The starting design is a 94-residue minibinder with no reliably predicted position on its target, a cold-shock domain (CSD) containing protein from Micrococcales. The sequence shown may be just one domain of that protein. All structures and changes in binding here are computed from modelled interfaces, not measured.

Target: MSASDKPPAADLATITTWLPEESHGVATTDTDRHEVWIFFPMLRGGLRTDQLYVGKRVHLTYEPTPDQDGYKWIGIEVTPLPR

Starting design: SREEFKKLVKAVAKENGVDVSEVPDEYVDVFIDMPEAIVEKLRESGASYRVIKSVLFLAEYVKNGVEPDDEEAAKVLIKKILKYKDIFKEVANQ

This is the structural model for those sequences.
Amino acid sequence: MSASDKPPAADLATITTWLPEESHGVATTDTDRHEVWIFFPMLRGGLRTDQLYVGKRVHLTYEPTPDQDGYKWIGIEVTPLPR
Amino acid sequence: SREEFKKLVKAVAKENGVDVSEVPDEYVDVFIDMPEAIVEKLRESGASYRVIKSVLFLAEYVKNGVEPDDEEAAKVLIKKILKYKDIFKEVANQ
Repeated sequence: MSASDKPPAADLATITTWLPEESHGVATTDTDRHEVWIFFPMLRGGLRTDQLYVGKRVHLTYEPTPDQDGYKWIGIEVTPLPR
Repeated sequence: SREEFKKLVKAVAKENGVDVSEVPDEYVDVFIDMPEAIVEKLRESGASYRVIKSVLFLAEYVKNGVEPDDEEAAKVLIKKILKYKDIFKEVANQ
């Protein structure tokens, strides 16, 4: 069966930090509770920065960062949940 | 588009007291076309990894023709990146 490895991961996530003045924040994933740094160019599917707030549910693809700098995970695409 | 992004950069520069002549279109072109050169200089100057990734993502975002959905968010990021304008100048001038 398939196993988790280094390719990009996908999960549901909750915004746990959003800084409008910086246009970035953090989403925490459901499965492994990874803290993923995100910022506005990652938003897709019509998702806008003014729709982000702490507690908002999103779908997220993400990958590990190559170096340590306070975040181990960086987003790729952040999309709204399907209806 | 690249042209709309260049206009936005100039608008943000003006709003923040940066002379528009300090952000000519060729700096924006260097940012978009040669982001690795910009990243190398940012790393040498001690910029954080998040700043470096922001440059790479934004350059890729503009290069692929994807417009930001939120102009205000784009202005915020441009304002942050403008703090490093001297690096863009260095790369453009060799």

Each step alters the incumbent, the best design so far, and is compared with it.

The first step takes binder Ala74, in helix 5, to Glu. Without a settled pose, the alanine has no known contacts. Should this substitution be adopted, the target is predicted to be held about equally tightly. The added negative charge leaves the pose uncertain, and the starting design remains the incumbent.

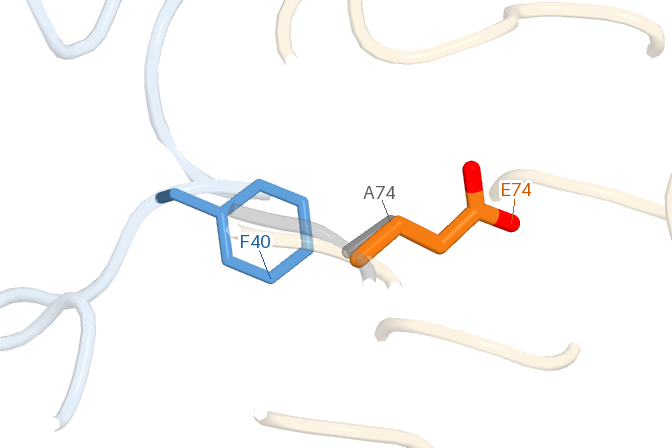
Ala74 to Glu near target Phe40, with the old side chain gray, the new one orange and the target's residues blue. Dashes in these pictures mark polar contacts in a single prediction; some don't hold up in repeat predictions, and the text doesn't count them.

Next, binder Lys53 in helix 4, also without assignable contacts, goes to Leu. This may render the binder less potent at binding the target than the incumbent. There is still no reliable pose to show why trading a long, charged side chain for a hydrocarbon one should hurt. Lys53 stays.

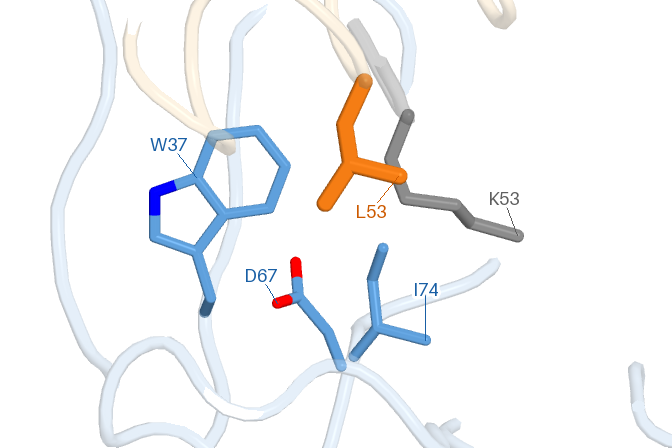
Lys53 to Leu, with target Trp37, Asp67 and Ile74.

Binder Val76, in helix 5 and likewise without known partners, goes to Thr. As a result, predicted affinity decreases. Threonine has nearly the shape of valine with a hydroxyl in place of a methyl, so the position may prefer a nonpolar group, though the complex is too uncertain to confirm this. Val76 is retained.

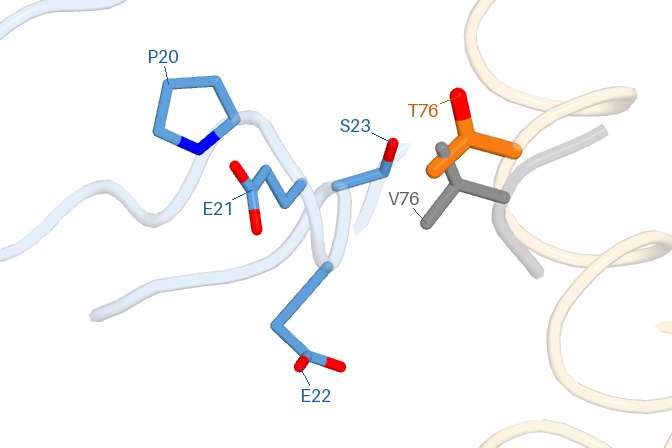
Val76 to Thr, with target Pro20, Glu21, Glu22 and Ser23.

Binder Ser54, in helix 4 and with no established contact, goes to Lys. Here modelled binding gets much better, and a well-defined pose appears. Lys54 forms a salt bridge with target Glu22, hydrogen bonds to His24, and lies against His24, Trp37 and Phe39. Lysine probably suits this patch because its methylene chain can rest on aromatic rings while its amine reaches polar partners too distant for serine. This variant becomes the incumbent.

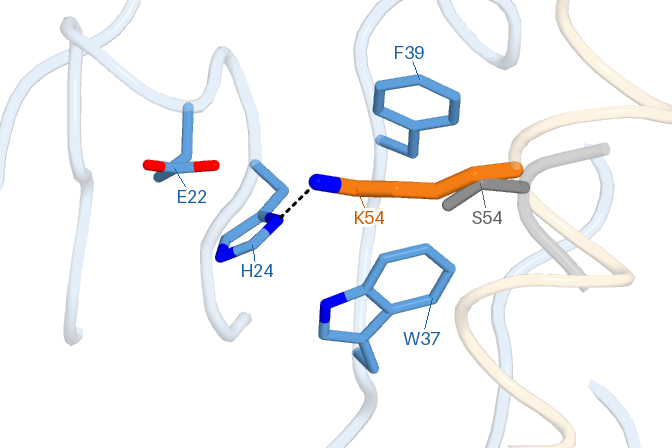
Ser54 to Lys, with target Glu22, His24, Trp37 and Phe39.

The next step combines binder Arg50 to Met, Glu72 to Ser and Val76 to Trp. Arg50, in helix 4, rests on target Trp37. In helix 5, Glu72 hydrogen bonds to target Ser23 and touches Phe40, while Val76 sits on Phe39. Should the set be adopted, the target is expected to be held far more weakly.

Met50 reaches target Trp37, Gln68 and Tyr71, Trp76 stays on Phe39, and Ser72 keeps Phe40 but loses the hydrogen bond. Binder Phe57 gains target Ile74, but binder Pro68, Asp69 and Lys79 lose contacts with Arg48, Phe40 and the Glu21 backbone, respectively. Lost polar bonds or the bulk of tryptophan could be responsible, and the set is dropped with no single cause identified.

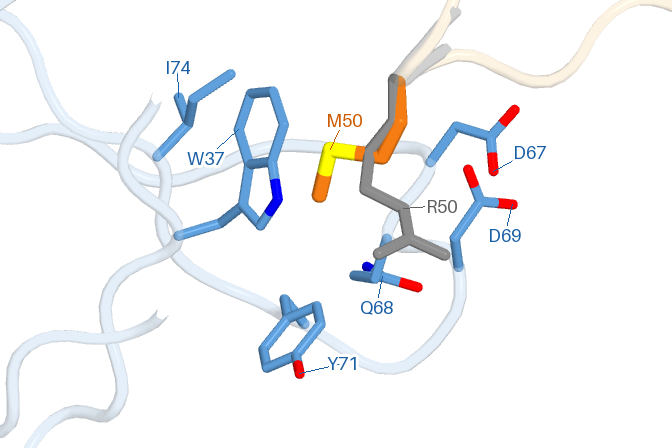
Arg50 to Met, with target Trp37, Asp67, Gln68, Asp69, Tyr71 and Ile74.

Binder Leu77, in helix 5, has no lasting contact with the target and goes to Asn. This may render the binder far less potent at binding than the incumbent. The complex no longer has a dependable pose. One inference is that the leucine supports the binder's own helix packing, which a polar residue with low helix propensity would do poorly. Leu77 stays.

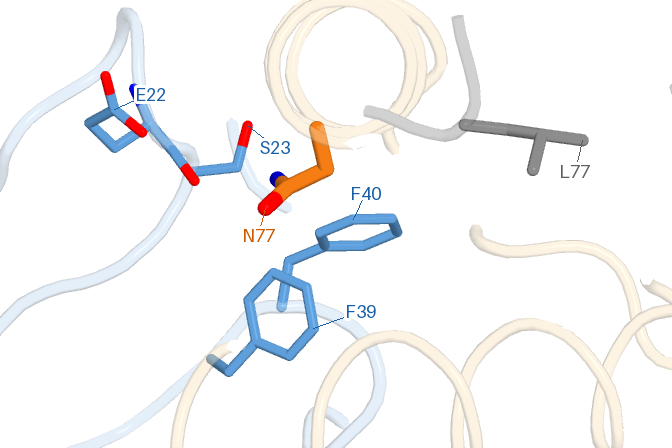
Leu77 to Asn, with the variant laid onto the earlier design's pose near target Glu22, Ser23, Phe39 and Phe40.

Binder Met34, a loop residue that makes no consistent target contact, goes to Arg. As a result, computed affinity roughly holds. The arginine finds no partner either, so its charge apparently matters little to the interface, and the incumbent is unchanged.

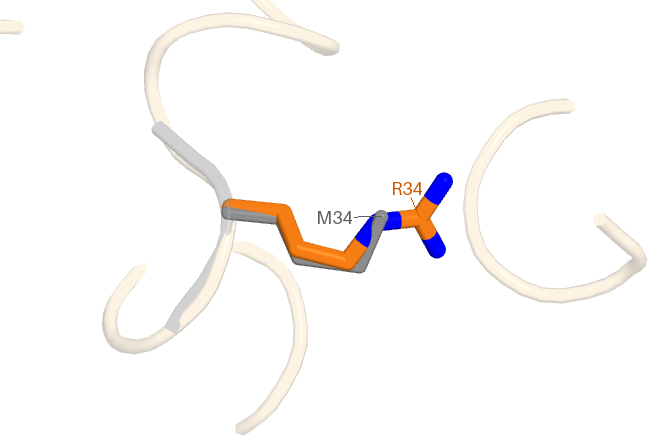
Met34 to Arg, with no target residue close enough to be drawn.

Binder Asp70, in helix 5 and also clear of the target, goes to Glu. In this case, predicted binding stays about where it was. Glutamate keeps the charge, adds a methylene and still makes no regular contact. The incumbent stands.

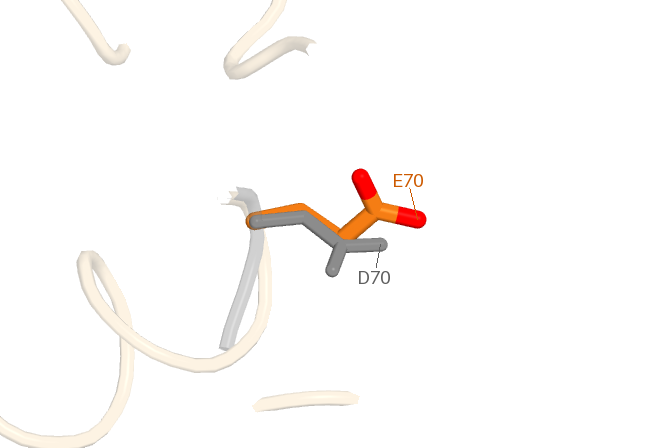
Asp70 to Glu, with no target residue near enough to be shown.

Asp70 to Glu is then combined with two substitutions in binder helix 4, Arg50 to Ile and Lys53 to Arg. Arg50 lies on target Trp37 and Lys53 on target Ile74, while Asp70 has no partner. Should all three be adopted, the target is predicted to be held more tightly.

Ile50 and Arg53 keep those same partners and Glu70 stays out of contact, while binder Lys54 stops packing against target His24. The contacts do not explain the gain. Since Glu70 is neutral alone, position 50, position 53 or both are the likelier source, perhaps through a snugger fit on nonpolar surface. All three pass into the new incumbent.

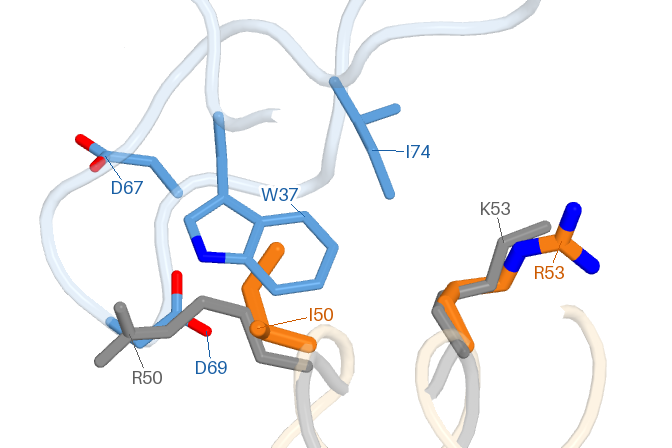
Arg50 to Ile and Lys53 to Arg, with target Trp37, Asp67, Asp69 and Ile74.

Binder Leu77, still without a regular target contact, goes to Asn in this new background. The substitution may leave the binder much less potent at binding than the incumbent.

This time the pose shifts. Asn77 hydrogen bonds to the target Glu22 backbone and touches Phe39, and binder Arg53 and Lys54 add contacts, but binder Tyr49 leaves target Thr65 and Pro66, and binder Pro68 leaves Arg48. Both results at position 77 fit the idea that leucine holds the binding face in shape from behind, so it is kept.

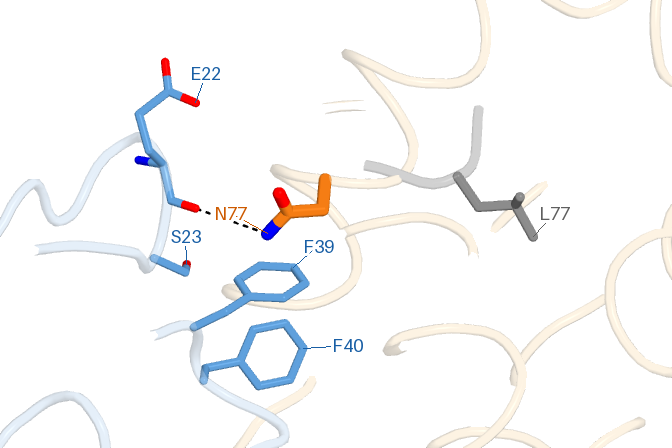
Leu77 to Asn, with the old binder laid onto the new pose near target Glu22, Ser23, Phe39 and Phe40.

Binder Ala74, which has no persistent target contact in the incumbent, goes to Gln. As a result, modelled affinity decreases sharply.

Gln74 touches target Phe40, and the binder moves. Its Ile50 and Lys54 pick up contacts, but Leu58 comes off Phe40 and Tyr49 off Thr65 and Pro66. The longer side chain probably intrudes on the packing around Phe40. The similarly sized glutamate may have been harmless earlier because there was no settled interface to disturb. Ala74 stays.

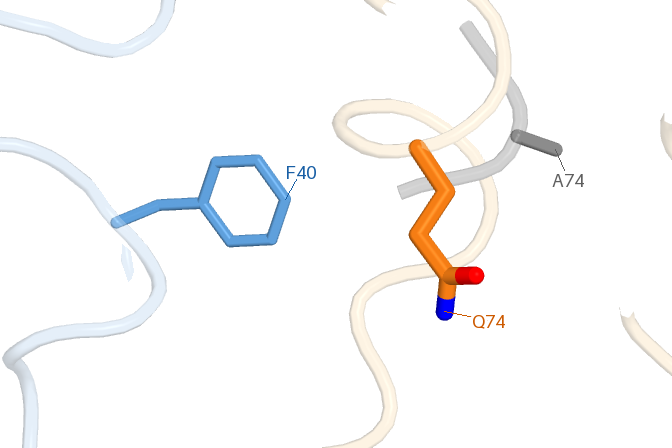
Ala74 to Gln, beside target Phe40.

Binder Phe57, in helix 4, lies against target Phe39, Pro41, Met42 and Ile74, and goes to Leu. With this substitution, predicted binding gets better.

Leu57 keeps only Phe39 and Pro41. Meanwhile, binder Lys54 gains a hydrogen bond to the target Glu22 backbone, and binder Lys79 exchanges its bond to the Glu21 backbone for a salt bridge with that residue. The smaller side chain may let the helices settle more comfortably, even though it touches less of the target. This variant is the new incumbent.

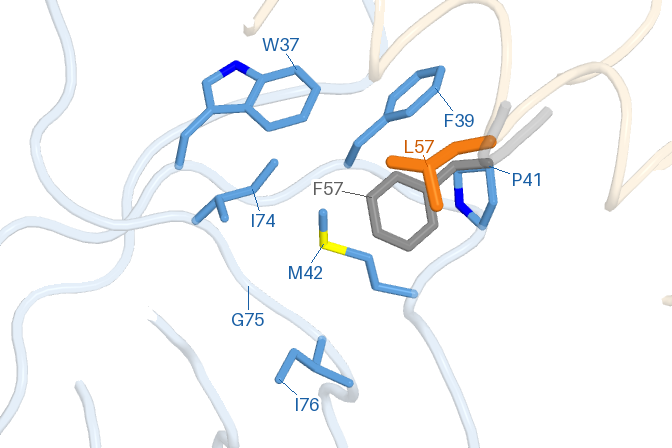
Phe57 to Leu, with target Trp37, Phe39, Pro41, Met42 and Ile74 among the residues drawn.

Binder Ile50 to Leu, Asp69 to Leu and Glu72 to Lys come together. Ile50 rests on target Trp37. Asp69, in the loop before helix 5, hydrogen bonds to the side chain and backbone of target Thr49 and packs against Phe40, Arg48 and Thr49. Glu72 hydrogen bonds to Ser23 and touches Ser23, Phe40 and Thr49. Should these substitutions be adopted, the target is expected to be held much more weakly.

Leu50 adds target Asp69 and Tyr71, but Leu69 loses all steady contact, and Lys72 keeps only its packing on Ser23 and Thr49. Among other changes, binder Pro68 leaves Arg48 and Val76 leaves Phe39. Removing both carboxylates and their hydrogen bonds is a plausible cause, although no substitution is isolated. None is carried forward.

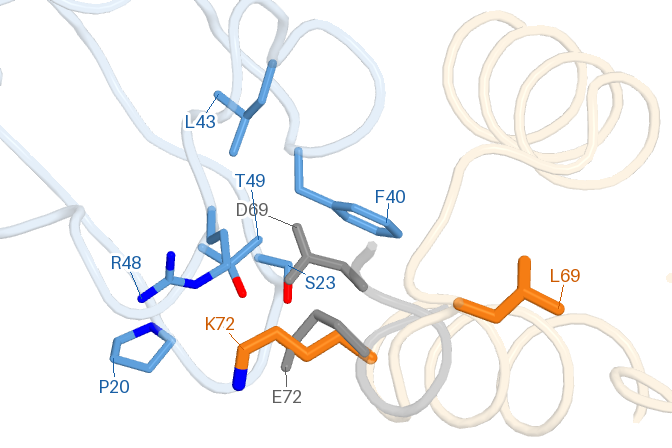
Glu72 to Lys and Asp69 to Leu, with target Pro20, Ser23, Phe40, Leu43, Arg48 and Thr49.

Binder Leu58, in helix 4, sits against target Phe39 and Phe40 and goes to Tyr. This may make the binder far less potent at binding than the incumbent. Tyr58 touches the same rings, but binder Val76 loses Phe39. The rigid, hydroxyl-bearing ring probably crowds a space that leucine fills well, and Leu58 is retained.

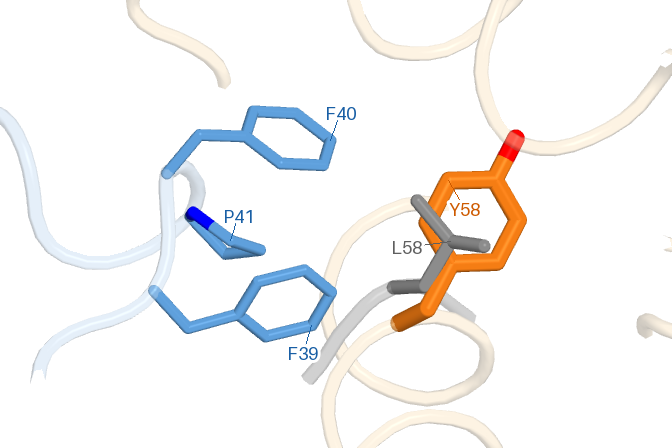
Leu58 to Tyr, with target Phe39, Phe40 and Pro41.

Another step changes binder helix 4 with Ile50 to Tyr, Lys54 to Met and Leu58 to Trp. Ile50 touches target Trp37, and Leu58 touches Phe39 and Phe40. Lys54 bonds to Glu22 and His24 while lying on Trp37 and Phe39. As a result of the set, computed affinity falls steeply.

No trustworthy pose remains. Methionine lacks the amine behind lysine's polar bonds, and the large rings may not fit. Either explanation agrees with earlier steps, but they cannot be separated here. The incumbent stands.

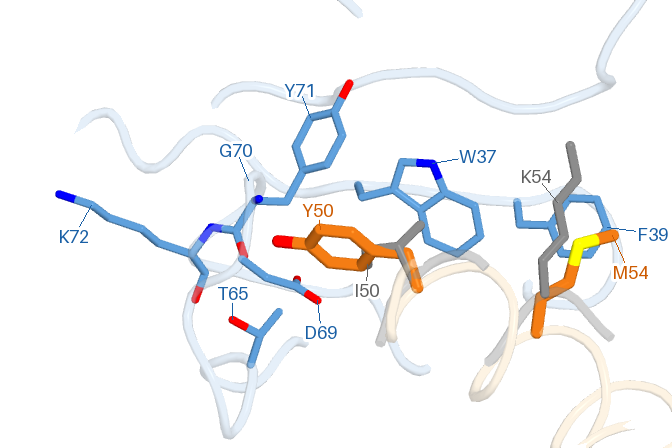
Ile50 to Tyr and Lys54 to Met, with the variant laid onto the earlier design's pose near target residues including Trp37, Phe39 and Tyr71.

Binder Leu58, on target Phe39 and Phe40, next goes to Met. When it comes to this substitution, modelled binding gets worse, though by less than with tyrosine.

Met58 keeps both partners, but binder Lys54 loses its bond to the Glu22 backbone, and Lys79 falls back from a salt bridge to a backbone hydrogen bond at Glu21. The site seems to favor leucine's compact, branched shape over both a flexible chain and a ring. Leu58 stays.

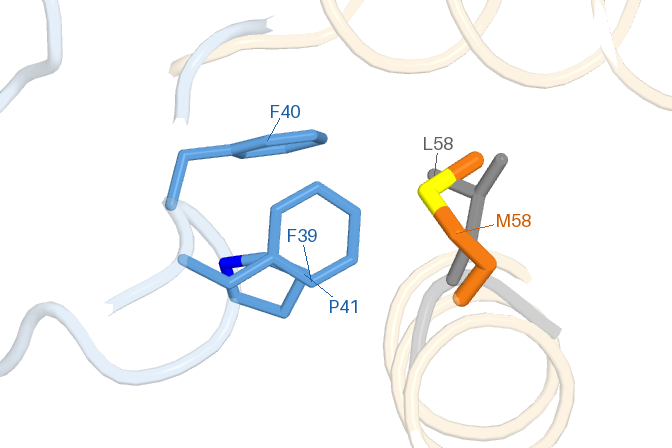
Leu58 to Met, with target Phe39, Phe40 and Pro41.

Binder Val76, which rests on target Phe39, goes to Leu. Should this be adopted, the target is predicted to be held about as tightly as before.

Leu76 extends to target Glu22 and Phe40 as well, and binder Lys79 adds bonds to the Glu21 backbone and to Glu22. However, binder Ala73 loses Phe40 and Lys54 loses the Glu22 backbone. These changes appear to cancel, suggesting some latitude among modest aliphatic side chains. The incumbent keeps Val76.

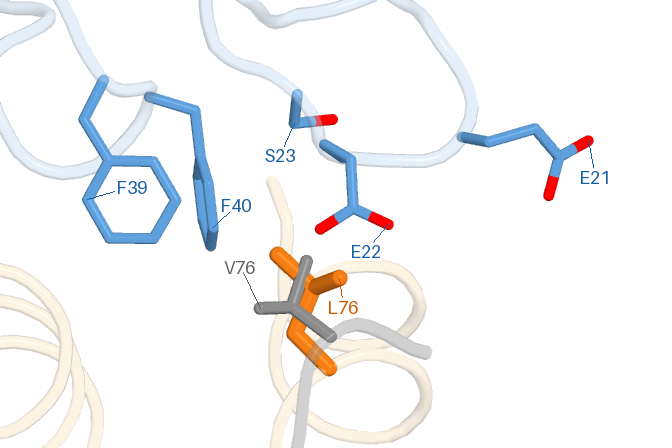
Val76 to Leu, with target Glu21, Glu22, Ser23, Phe39 and Phe40.

Binder Lys54 goes to Arg. The lysine makes a salt bridge with target Glu22, hydrogen bonds to the Glu22 backbone and to His24, and lies across Trp37 and Phe39. The substitution may render the binder less potent at binding than the incumbent.

Arg54 keeps the aromatic packing but none of the polar bonds, and binder Glu72 loses target Thr49. Positive charge alone seems insufficient, as the broad guanidinium group probably cannot sit where the small amine does. Lys54 stays.

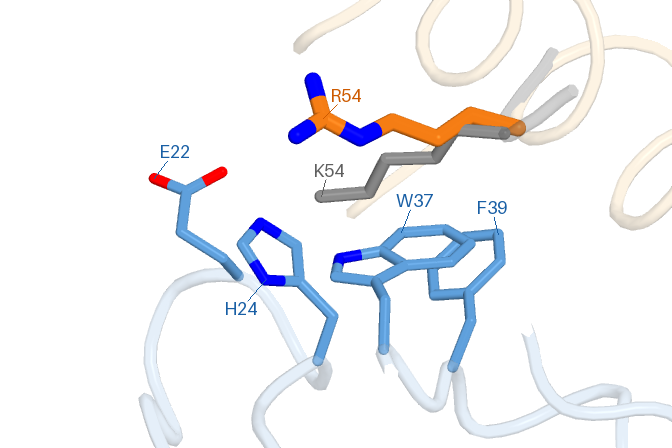
Lys54 to Arg, with target Glu22, His24, Trp37 and Phe39.

Binder Asp69, hydrogen bonded to target Thr49 and nestled against Phe40 and Arg48, goes to Glu. As a result, predicted affinity decreases greatly, and the pose becomes uncertain. The charge is unchanged, so the extra methylene probably carries the carboxylate past its partners on Thr49. With the earlier loss of contact by Leu69, this suggests that both length and hydrogen bonding matter. Asp69 is kept.

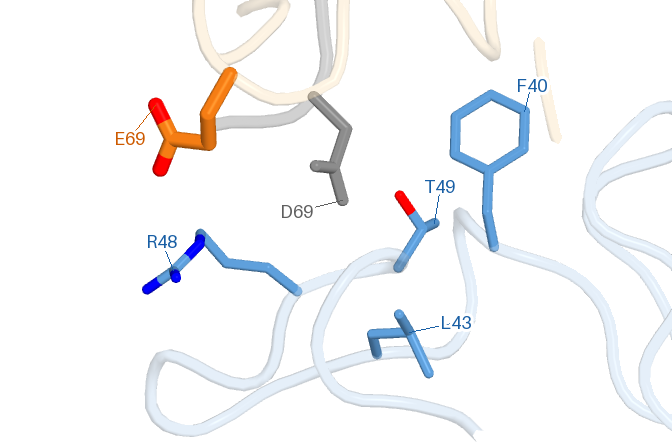
Asp69 to Glu, with target Phe40, Leu43, Arg48 and Thr49.

The best design overall is the incumbent carrying Arg50 to Ile, Lys53 to Arg, Ser54 to Lys, Phe57 to Leu and Asp70 to Glu. It has a confidently modelled interface and is predicted to bind far better than the start.

Final design: SREEFKKLVKAVAKENGVDVSEVPDEYVDVFIDMPEAIVEKLRESGASYIVIRKVLLLAEYVKNGVEPDEEEAAKVLIKKILKYKDIFKEVANQ

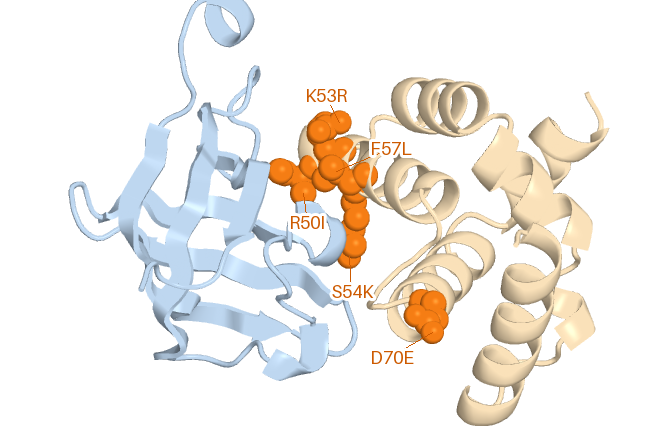
The whole final complex, with the target pale blue, the binder pale orange and the side chains that differ from the start as orange spheres.

The predictions favor a binder that covers target Trp37, Phe39, Phe40 and Pro41 with mostly modest aliphatic side chains: Ile50, Leu57, Leu58, Ala73 and Val76, joined by Tyr61 on Phe40 and Pro41. Leucine does better than phenylalanine at binder position 57 and better than tyrosine or methionine at 58, while 76 accepts valine or leucine. At one edge, binder Arg53 meets target Ile74, and Tyr49 lies along target Thr65, Pro66 and Asp67.

Around this patch, the predictions favor polar groups of the right reach. The clearest are binder Lys54, directed at target Glu22 and His24, and binder Asp69, directed at Thr49. Binder Glu72 on Ser23 and Lys79 on Glu21 add further bonds, though neither is tested alone. The predictions weigh against even charge-preserving swaps at binder positions 54 and 69, aromatic bulk at 58, a long side chain at 74 once the pose is settled, and a polar replacement for Leu77 behind the interface.